A row of leucines, isoleucines and alanines along a protein's helices offers a binder plenty of greasy surface but few directional bonds to fix its position. The chemical problem is to cover that surface with side chains that fit while accommodating the charged residues at its borders. Here the surface belongs to an LXG domain-containing protein from Streptococcus, and the binder is a 92-residue miniprotein that meets it with two helices. All structures and effects on binding are computed, not measured.

Target sequence: MGVKYSASESSQLMEAMANNIQVANEVTDRLSQGCDHLIAALDSGELMGAAYTAGKGLFSEIIIPAIKKLQAAVDDIQTELNSYRIADAQVSEYGNLDLDQLKKTKELREKQLASIKKAIEAKESFLERVKSIATFNIVSHMESLVILSSAESQIESQIKELEEKIEKLESLSLKSPNISVTV

Starting binder, which serves as the current lead: DDDDDLLDELIELLGEMMDEIKKLAKIVIKLLRQLGSKKSGPFRKFFEDILDDIKEAIKELKKVKDDDDDDDDDDDDDDDRRRRRRRRRRRR

The predicted pose of the binder on its target:
């Protein structure tokens, strides 16, 4: 399956992820609040010996490290979303892109360019052969050559634009391989 | 007494933390899948281990509370190979 990109679908995904990260941060804050309540309960002095020792070990060896790892995981996810946003910004101006269509269009333009180059060579060779014939209308053929050269220049520019879009889309796809891939 | 009230409060707080951890696990796993990340398996195991540890802590606190009250419940559990190595393990 080829890579397809939609700026509106990508924007919806980024918004959904940002909302989910905000909910994750809210849950993390509530977990920290629960930690504060556990600390207060342990420090109240009302628990006896073995229960106090077991509770303190659970808190210091399991719960606090787990909260820290949870916070780090959410921060890592935020970092990955930020990286995706940077890559998305390079392609969002194009709206919708289809990598296979871009490659096919580029291939077609390359074939058109090759045909135009052959036509230019044939016209130049013909003009070289007949330039000494006084009745031959060289001006009309020079005008045709100018038209072909202009078409050559335009197609080369179109190929360069397609290559740039392909490169940017491939770069985005590598940063989030499943984003924007549709079947 | 005062000890029983505190044990009840600790048990309630740990239960609330389990509920919040479950919510967080669902959100983080969803986010990892949206990113196409391969970390969802290790992260799921991490959450399951934390929840199991908290469940064990709740069970130990309830046991401390029951030992303070009364011994009547002890021997009726049953003969079918109840594991008596529980004390050595807090392993999961």
């Amino acid at each position: 399956m080829g890579v397809k990109y939609s700026a509106s679908e990508s924007s919806q995904l980024m918004e959904a992820m940002a909302n989910n990260i905000q909910v994750a941060n809210e849950v993390t804050d509530r977990l920290s609040q629960g930690c504060d309540h556990l600390i207060a309960a342990l420090d109240s002095g009302e628990l006896m010996g073995a229960a106090y020792t077991a509770g303190k070990g659970l808190f210091s060896e399991i719960i606090i490290p787990a909260i820290k790892k949870l916070q780090a995981a959410v921060d890592d996810i935020q970092t990955e979303l930020n990286s995706y946003r940077i890559a998305d910004a390079q392609v969002s101006e194009y709206g919708n892109l289809d990598l296979d269509q871009l490659k096919k269009t580029k291939e077609l333009r390359e074939k058109q360019l090759a045909s135009i180059k052959k036509a230019i060579e044939a016209k130049e060779s013909f003009l070289e052969r007949v330039k000494s014939i006084a009745t031959f209308n060289i001006v009309s053929h020079m005008e045709s050559l100018v038209i072909l050269s202009s078409a050559e220049s335009q197609i080369e520019s179109q190929i360069k634009e397609l290559e740039e879009k392909i490169e940017k889309l491939e770069s985005l796809s590598l940063k989030s391989p499943n984003i924007s891939v549709t079947v | 007494d005062d000890d029983d009230d505190l044990l009840d409060e600790l048990i309630e707080l740990l239960g609330e933390m389990m509920d919040e951890i479950k919510k967080l696990a669902k959100i983080v796993i969803k986010l990892l899948r949206q990113l196409g990340s391969k970390k969802s398996g290790p992260f799921r195991k991490f959450f399951e281990d934390i929840l199991d540890d908290i469940k064990e802590a709740i069970k130990e606190l309830k046991k401390v509370k029951d030992d303070d009250d009364d011994d009547d419940d002890d021997d009726d559990d049953d003969d079918d190979r109840r594991r008596r190595r529980r004390r050595r393990r807090r392993r999961r």

The first mutant carries E60D, shortening a glutamate on the binder's second helix that has no steady contact with the target. The modelled interaction is essentially unchanged. Asp60 finds no partner either, so the edit probably just exchanges one free acid for another, and it is not kept.

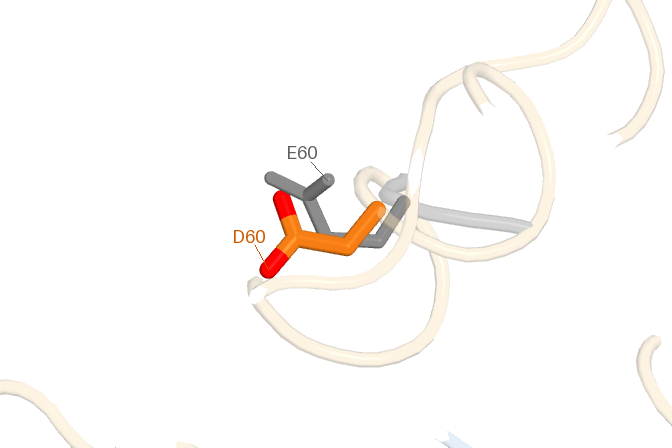
E60D, with the old side chain in gray and the new one in orange; target residues, blue in close-ups, are too distant to appear here. The close-ups each come from a single predicted structure, whose polar contacts are dashed; the text goes by what most predictions agree on, which may be fewer bonds.

F43V replaces a second-helix phenylalanine that rests on the target's Ala73. This is predicted to weaken binding. The mutant has no reliable docked position, so its contacts cannot be read. Valine is hydrophobic too, but may be too short to reach across to a small alanine.

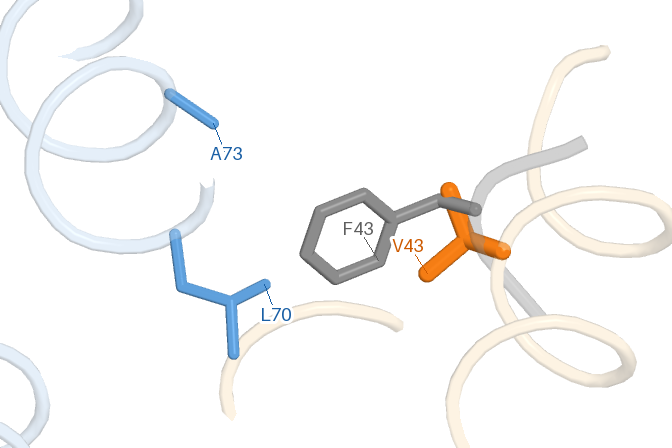
F43V beside the target's Leu70 and Ala73.

L10H and E20K come together on the first helix. The binder's Leu10 lies against the target's Leu47, while its Glu20 touches the target's Leu31 and forms a salt bridge with Arg30. The modelled interaction gets much weaker, and the binder cannot be placed with confidence. A polar ring in a greasy spot and a positive charge facing arginine are both plausible causes.

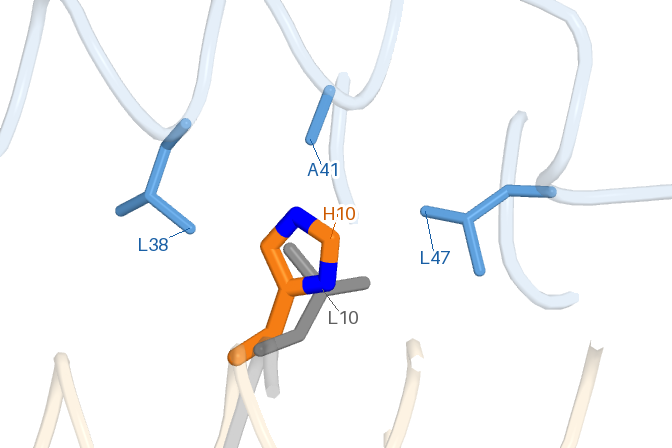
L10H with the target's Leu38, Ala41 and Leu47.

L31N and L35R alter the far end of that helix. The binder's Leu31 covers the target's Met17, Asn20, Ile21 and Ile77, and its Leu35 meets the target's Met17, Ile77 and Glu80. Predicted binding falls sharply, again without a dependable pose. Although arginine could in principle pair with Glu80, losing both leucines probably strips the cover from a hydrophobic patch.

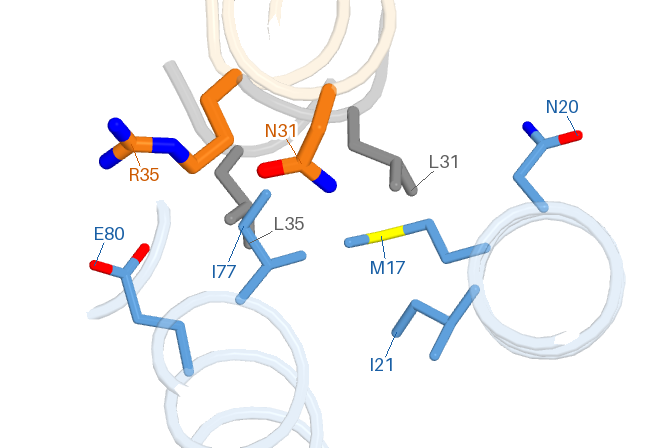
L31N and L35R, overlaid on the earlier design's pose, with the target's Met17, Asn20, Ile21, Ile77 and Glu80.

I50T puts a smaller, more polar residue in place of a second-helix isoleucine that sits on the target's Ala66. The modelled interaction gets much stronger, and this mutant becomes the current lead. Thr50 only grazes the target's Ile62 and Ala66. Elsewhere, the binder's Met17 trades the target's Leu38 for Cys35, its Phe43 reaches the target's Leu70, and its Arg33 gains a backbone hydrogen bond with the target's Asn178. Less bulk may let the helices settle differently, but the local contacts do not explain so large a gain.

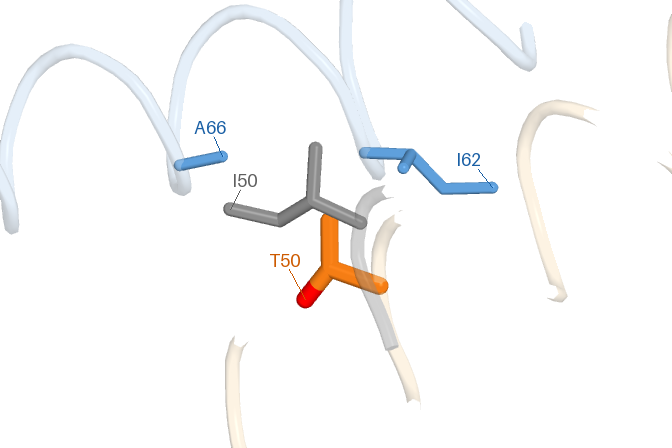
I50T next to the target's Ile62 and Ala66.

In the current lead, the binder's Phe47 spans the target's Ala66, Lys69 and Leu70. With F47L, the modelled interaction gets weaker. Leu47 of the binder retains only the target's Leu70, suggesting that the broad ring covers a stretch of helix that leucine cannot. Phenylalanine stays.

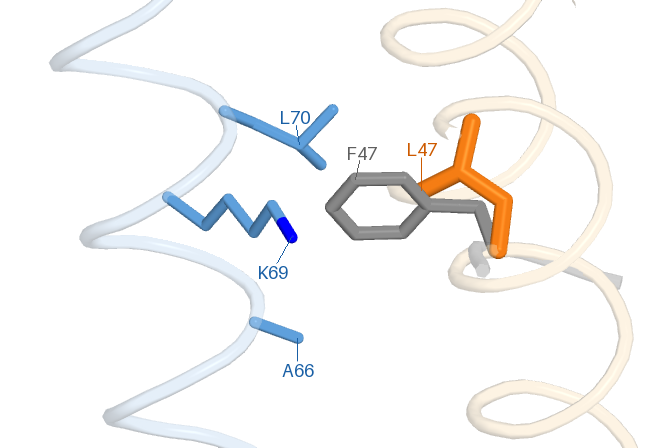
F47L facing the target's Ala66, Lys69 and Leu70.

L10V shrinks a binder leucine now touching the target's Leu38, and I21F enlarges an isoleucine lying against the target's Leu31 and Ile67. Together they are predicted to weaken binding. Val10 still meets Leu38, but Phe21 moves over to the target's Ala66 and Leu70, and the binder's Lys23 loses the target's Val27. The ring may be too bulky for isoleucine's niche, though the valine could share responsibility.

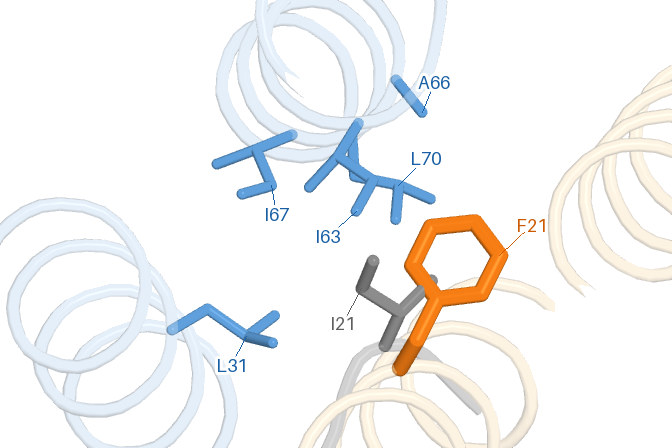
I21F among the target's Leu31, Ile63, Ala66, Ile67 and Leu70.

D3Q and D53F each remove an acid from the binder: Asp3 brushes the target's Glu46, and Asp53 lies on the target's Ile62. The modelled interaction gets stronger, and both edits pass into the current lead. Gln3 rests on the target's Leu47 and hydrogen-bonds to the backbone of Met48, while Phe53 keeps the Ile62 contact. The binder's Leu10 also shifts to the target's Ala41 and Phe59. A neutral amide near an acidic loop and a ring against isoleucine both make chemical sense, so neither can take sole credit.

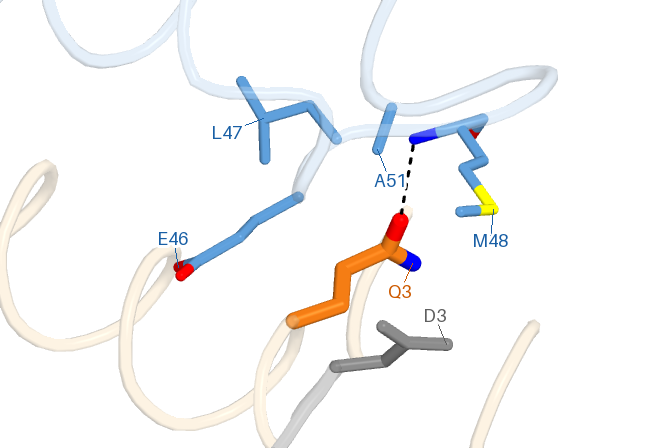
D3Q near the target's Glu46, Leu47, Met48 and Ala51.

F46L and V64Y both fall on the second helix, where Phe46 contacts the target's Ala66, Lys69 and Leu70, and Val64 contacts its Ala50 and Ala51. This pair is predicted to strengthen binding and is carried forward in the current lead. Leu46 gives up Ala66, which the binder's Phe53 now reaches, and Tyr64 extends coverage to the target's Ala54. Alanines leave room for a flat ring, which may account for the gain, but easier packing around position 46 could also contribute.

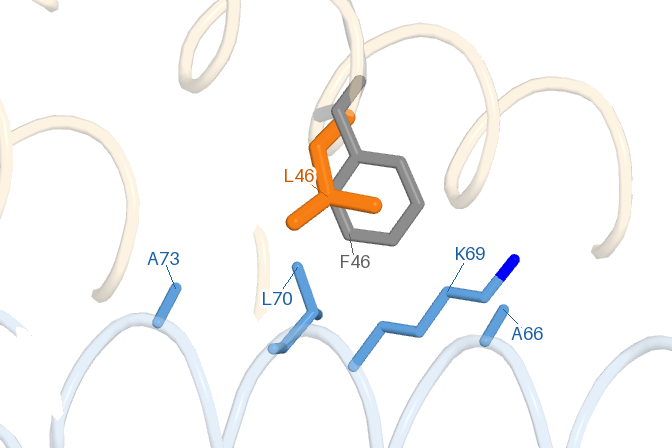
F46L alongside the target's Ala66, Lys69, Leu70 and Ala73.

The next mutant combines L10N, at the leucine touching the target's Ala41 and Phe59, with D68L, at a loop aspartate lacking any steady partner. The modelled interaction gets far weaker. Asn10 meets the target's Leu38 instead, Leu68 makes no lasting contact, and the binder's Gln3 and Gln34 lose their hydrogen bonds to the target. A polar amide in a hydrophobic site is the likelier cause, although the edits are not separated.

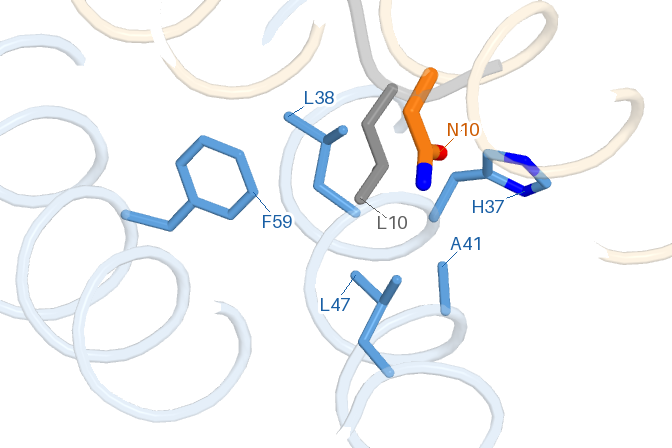
L10N with the target's His37, Leu38, Ala41, Leu47 and Phe59.

L13T changes a binder leucine lying over the target's Gly34, His37 and Leu38. It comes with K23L, at a lysine that touches the target's Val27 and sits near the like charge of Arg30. Predicted binding holds about level, and the current lead stands. Thr13 lets go of Leu38, but the binder's Leu10 picks it up, and its Glu9 hydrogen-bonds to the target's His37. Leu23 keeps Val27, with no evident net benefit from removing the charge.

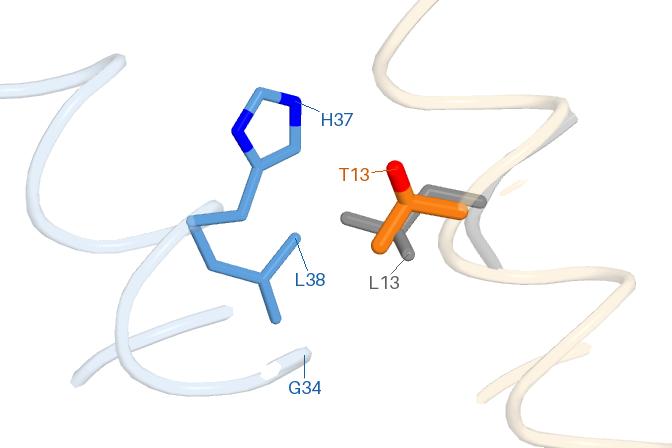
L13T over the target's Gly34, His37 and Leu38.

L13A, on its own, trims the same leucine from that Gly34, His37 and Leu38 patch of the target. There is little change in the modelled interaction, and the edit is not adopted. Ala13 scarcely reaches His37, yet the binder's Glu9 and Leu10 step in as before. Neighbours appear able to compensate for a smaller residue here.

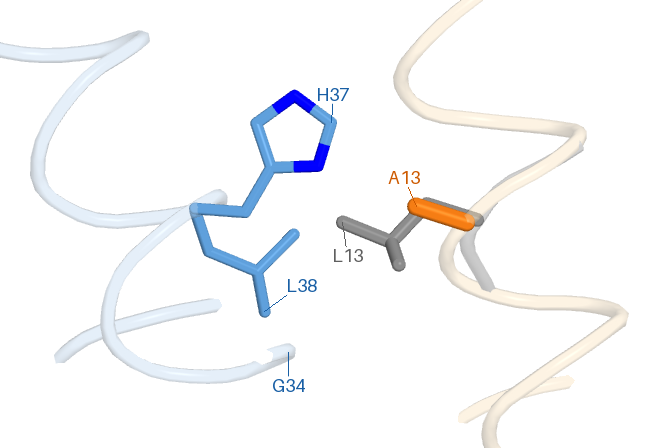
L13A over the target's Gly34, His37 and Leu38.

Q3R replaces the glutamine bonded to the backbone of the target's Met48, and V28W replaces a valine resting on the target's Ile77. The pair is predicted to weaken binding greatly. Arg3 loses the hydrogen bond and only skims the target's Glu46. Trp28 adds the target's Ala73, but the binder's Ile21, Leu24 and Leu32 lose their contacts with the target's Ile67, Val27 and Ile77, respectively. Tryptophan may wedge the helices apart, and the missing bond may add to the cost.

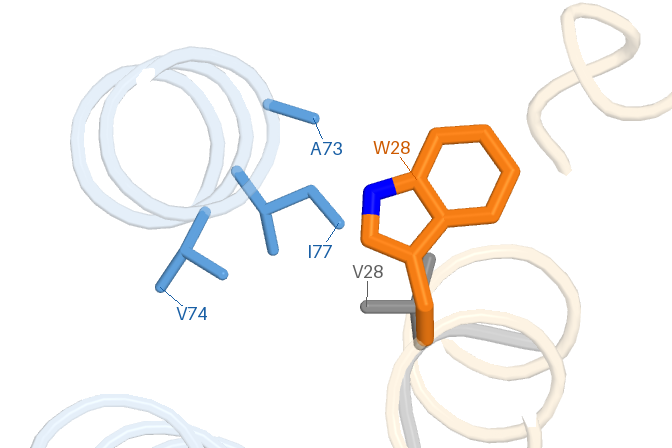
V28W against the target's Ala73, Val74 and Ile77.

F43Y adds a hydroxyl to the binder ring that now touches the target's Ala73 and Ile77. The modelled interaction is about as strong as before, so the current lead keeps phenylalanine. Tyr43 holds Ala73 but not Ile77. Taken with F43V, this suggests that a large ring matters here, while the hydroxyl adds nothing.

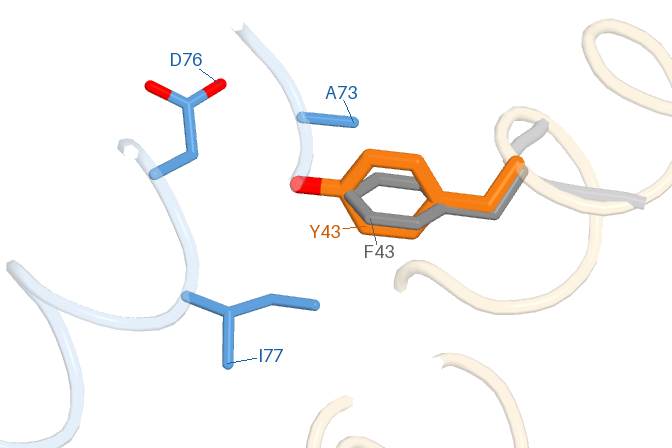
F43Y beside the target's Ala73, Asp76 and Ile77.

D2P removes a binder aspartate close to the target's like-charged Glu46, and G36K adds a side chain to a loop glycine that grazes the target's Pro177. Predicted binding scarcely moves, and neither edit is kept. Pro2 only brushes Glu46, as Lys36 does the target's Asn178. Both positions are probably too peripheral to matter much.

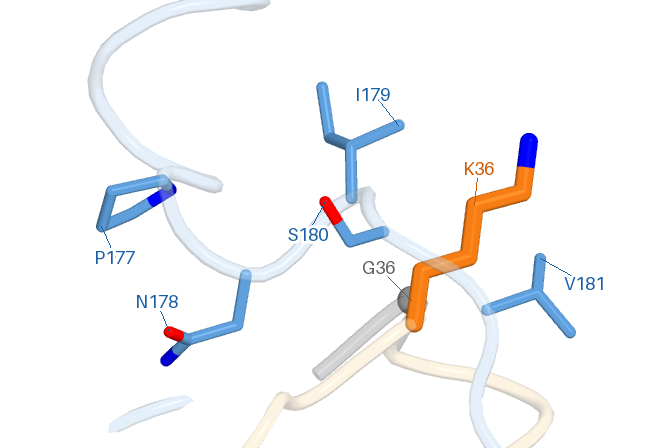
G36K near the target's Pro177, Asn178, Ile179, Ser180 and Val181.

G36K also appears alone, replacing the glycine beside the target's Pro177. The modelled interaction stays much the same, leaving the current lead in place. Lys36 now lies against both Pro177 and Asn178 of the target, but added contact with a potentially mobile tail may be worth little.

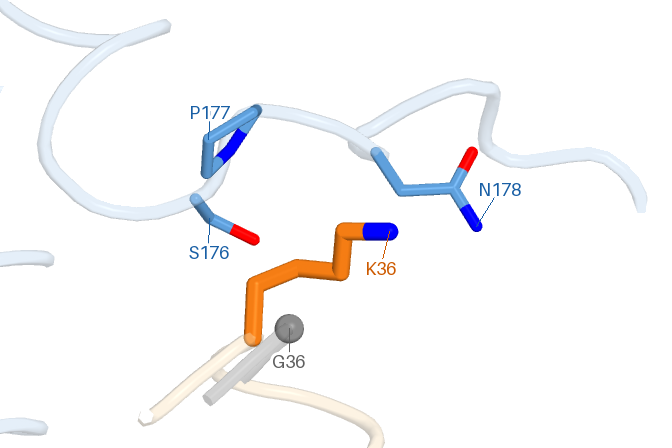
G36K with the target's Ser176, Pro177 and Asn178.

L35Y and L61Q edit one leucine on each binder helix: Leu35 touches the target's Met17 and Glu80, and Leu61 touches its Phe59. The modelled interaction gets much weaker. Tyr35 keeps both partners and adds a hydrogen bond to the backbone of the target's Lys175. Gln61, however, has no steady contact, and the binder's Leu10 loses the target's Ala41 and Phe59. Disrupted packing around Phe59 is a plausible cause, though tyrosine's bulk cannot be excluded.

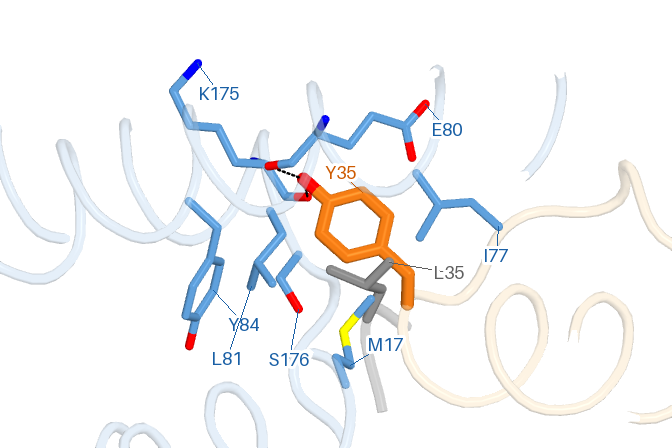
L35Y among the target's Met17, Ile77, Glu80, Leu81, Tyr84, Lys175 and Ser176.

The best design overall carries D3Q, F46L, I50T, D53F and V64Y. It has a confidently modelled interface and is predicted to bind much more strongly than the starting binder.

Final sequence: DDQDDLLDELIELLGEMMDEIKKLAKIVIKLLRQLGSKKSGPFRKLFEDTLDFIKEAIKELKKYKDDDDDDDDDDDDDDDRRRRRRRRRRRR

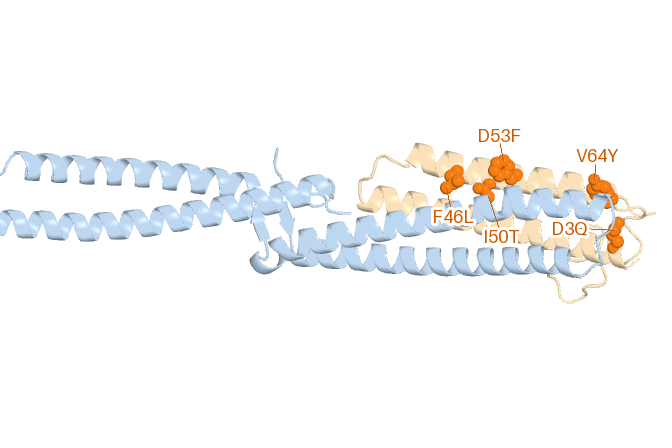
The final complex, with the target in pale blue, the binder in pale orange and side chains that differ from the start as orange spheres.

The predictions favor a long hydrophobic face with side chains sized to each spot. On the binder's first helix, that means aliphatic residues: Leu10 by the target's Ala41 and Phe59, Ile21 by its Leu31 and Ile67, and Val28, Leu31 and Leu35 around its Met17 and Ile77. On the second helix, the clearest preferences are an aromatic ring at 43, phenylalanine over leucine at 47, and threonine over isoleucine at 50, facing the target's Ala66. Evidence from paired edits also supports the binder's Leu46, Phe53, Leu61 and Tyr64.

At the borders, the models favor keeping the binder's Gln3 for the backbone of the target's Met48, and its Glu20 for the target's Arg30. Binder positions 2, 13, 23, 36 and 60 appear tolerant of the edits tried. Beyond shrinking the rings at 43 and 47, the edits to avoid, on evidence from pairs, are polar residues at 10, 31, 35 and 61, a positive charge at 20, and bulky rings at 21 and 28.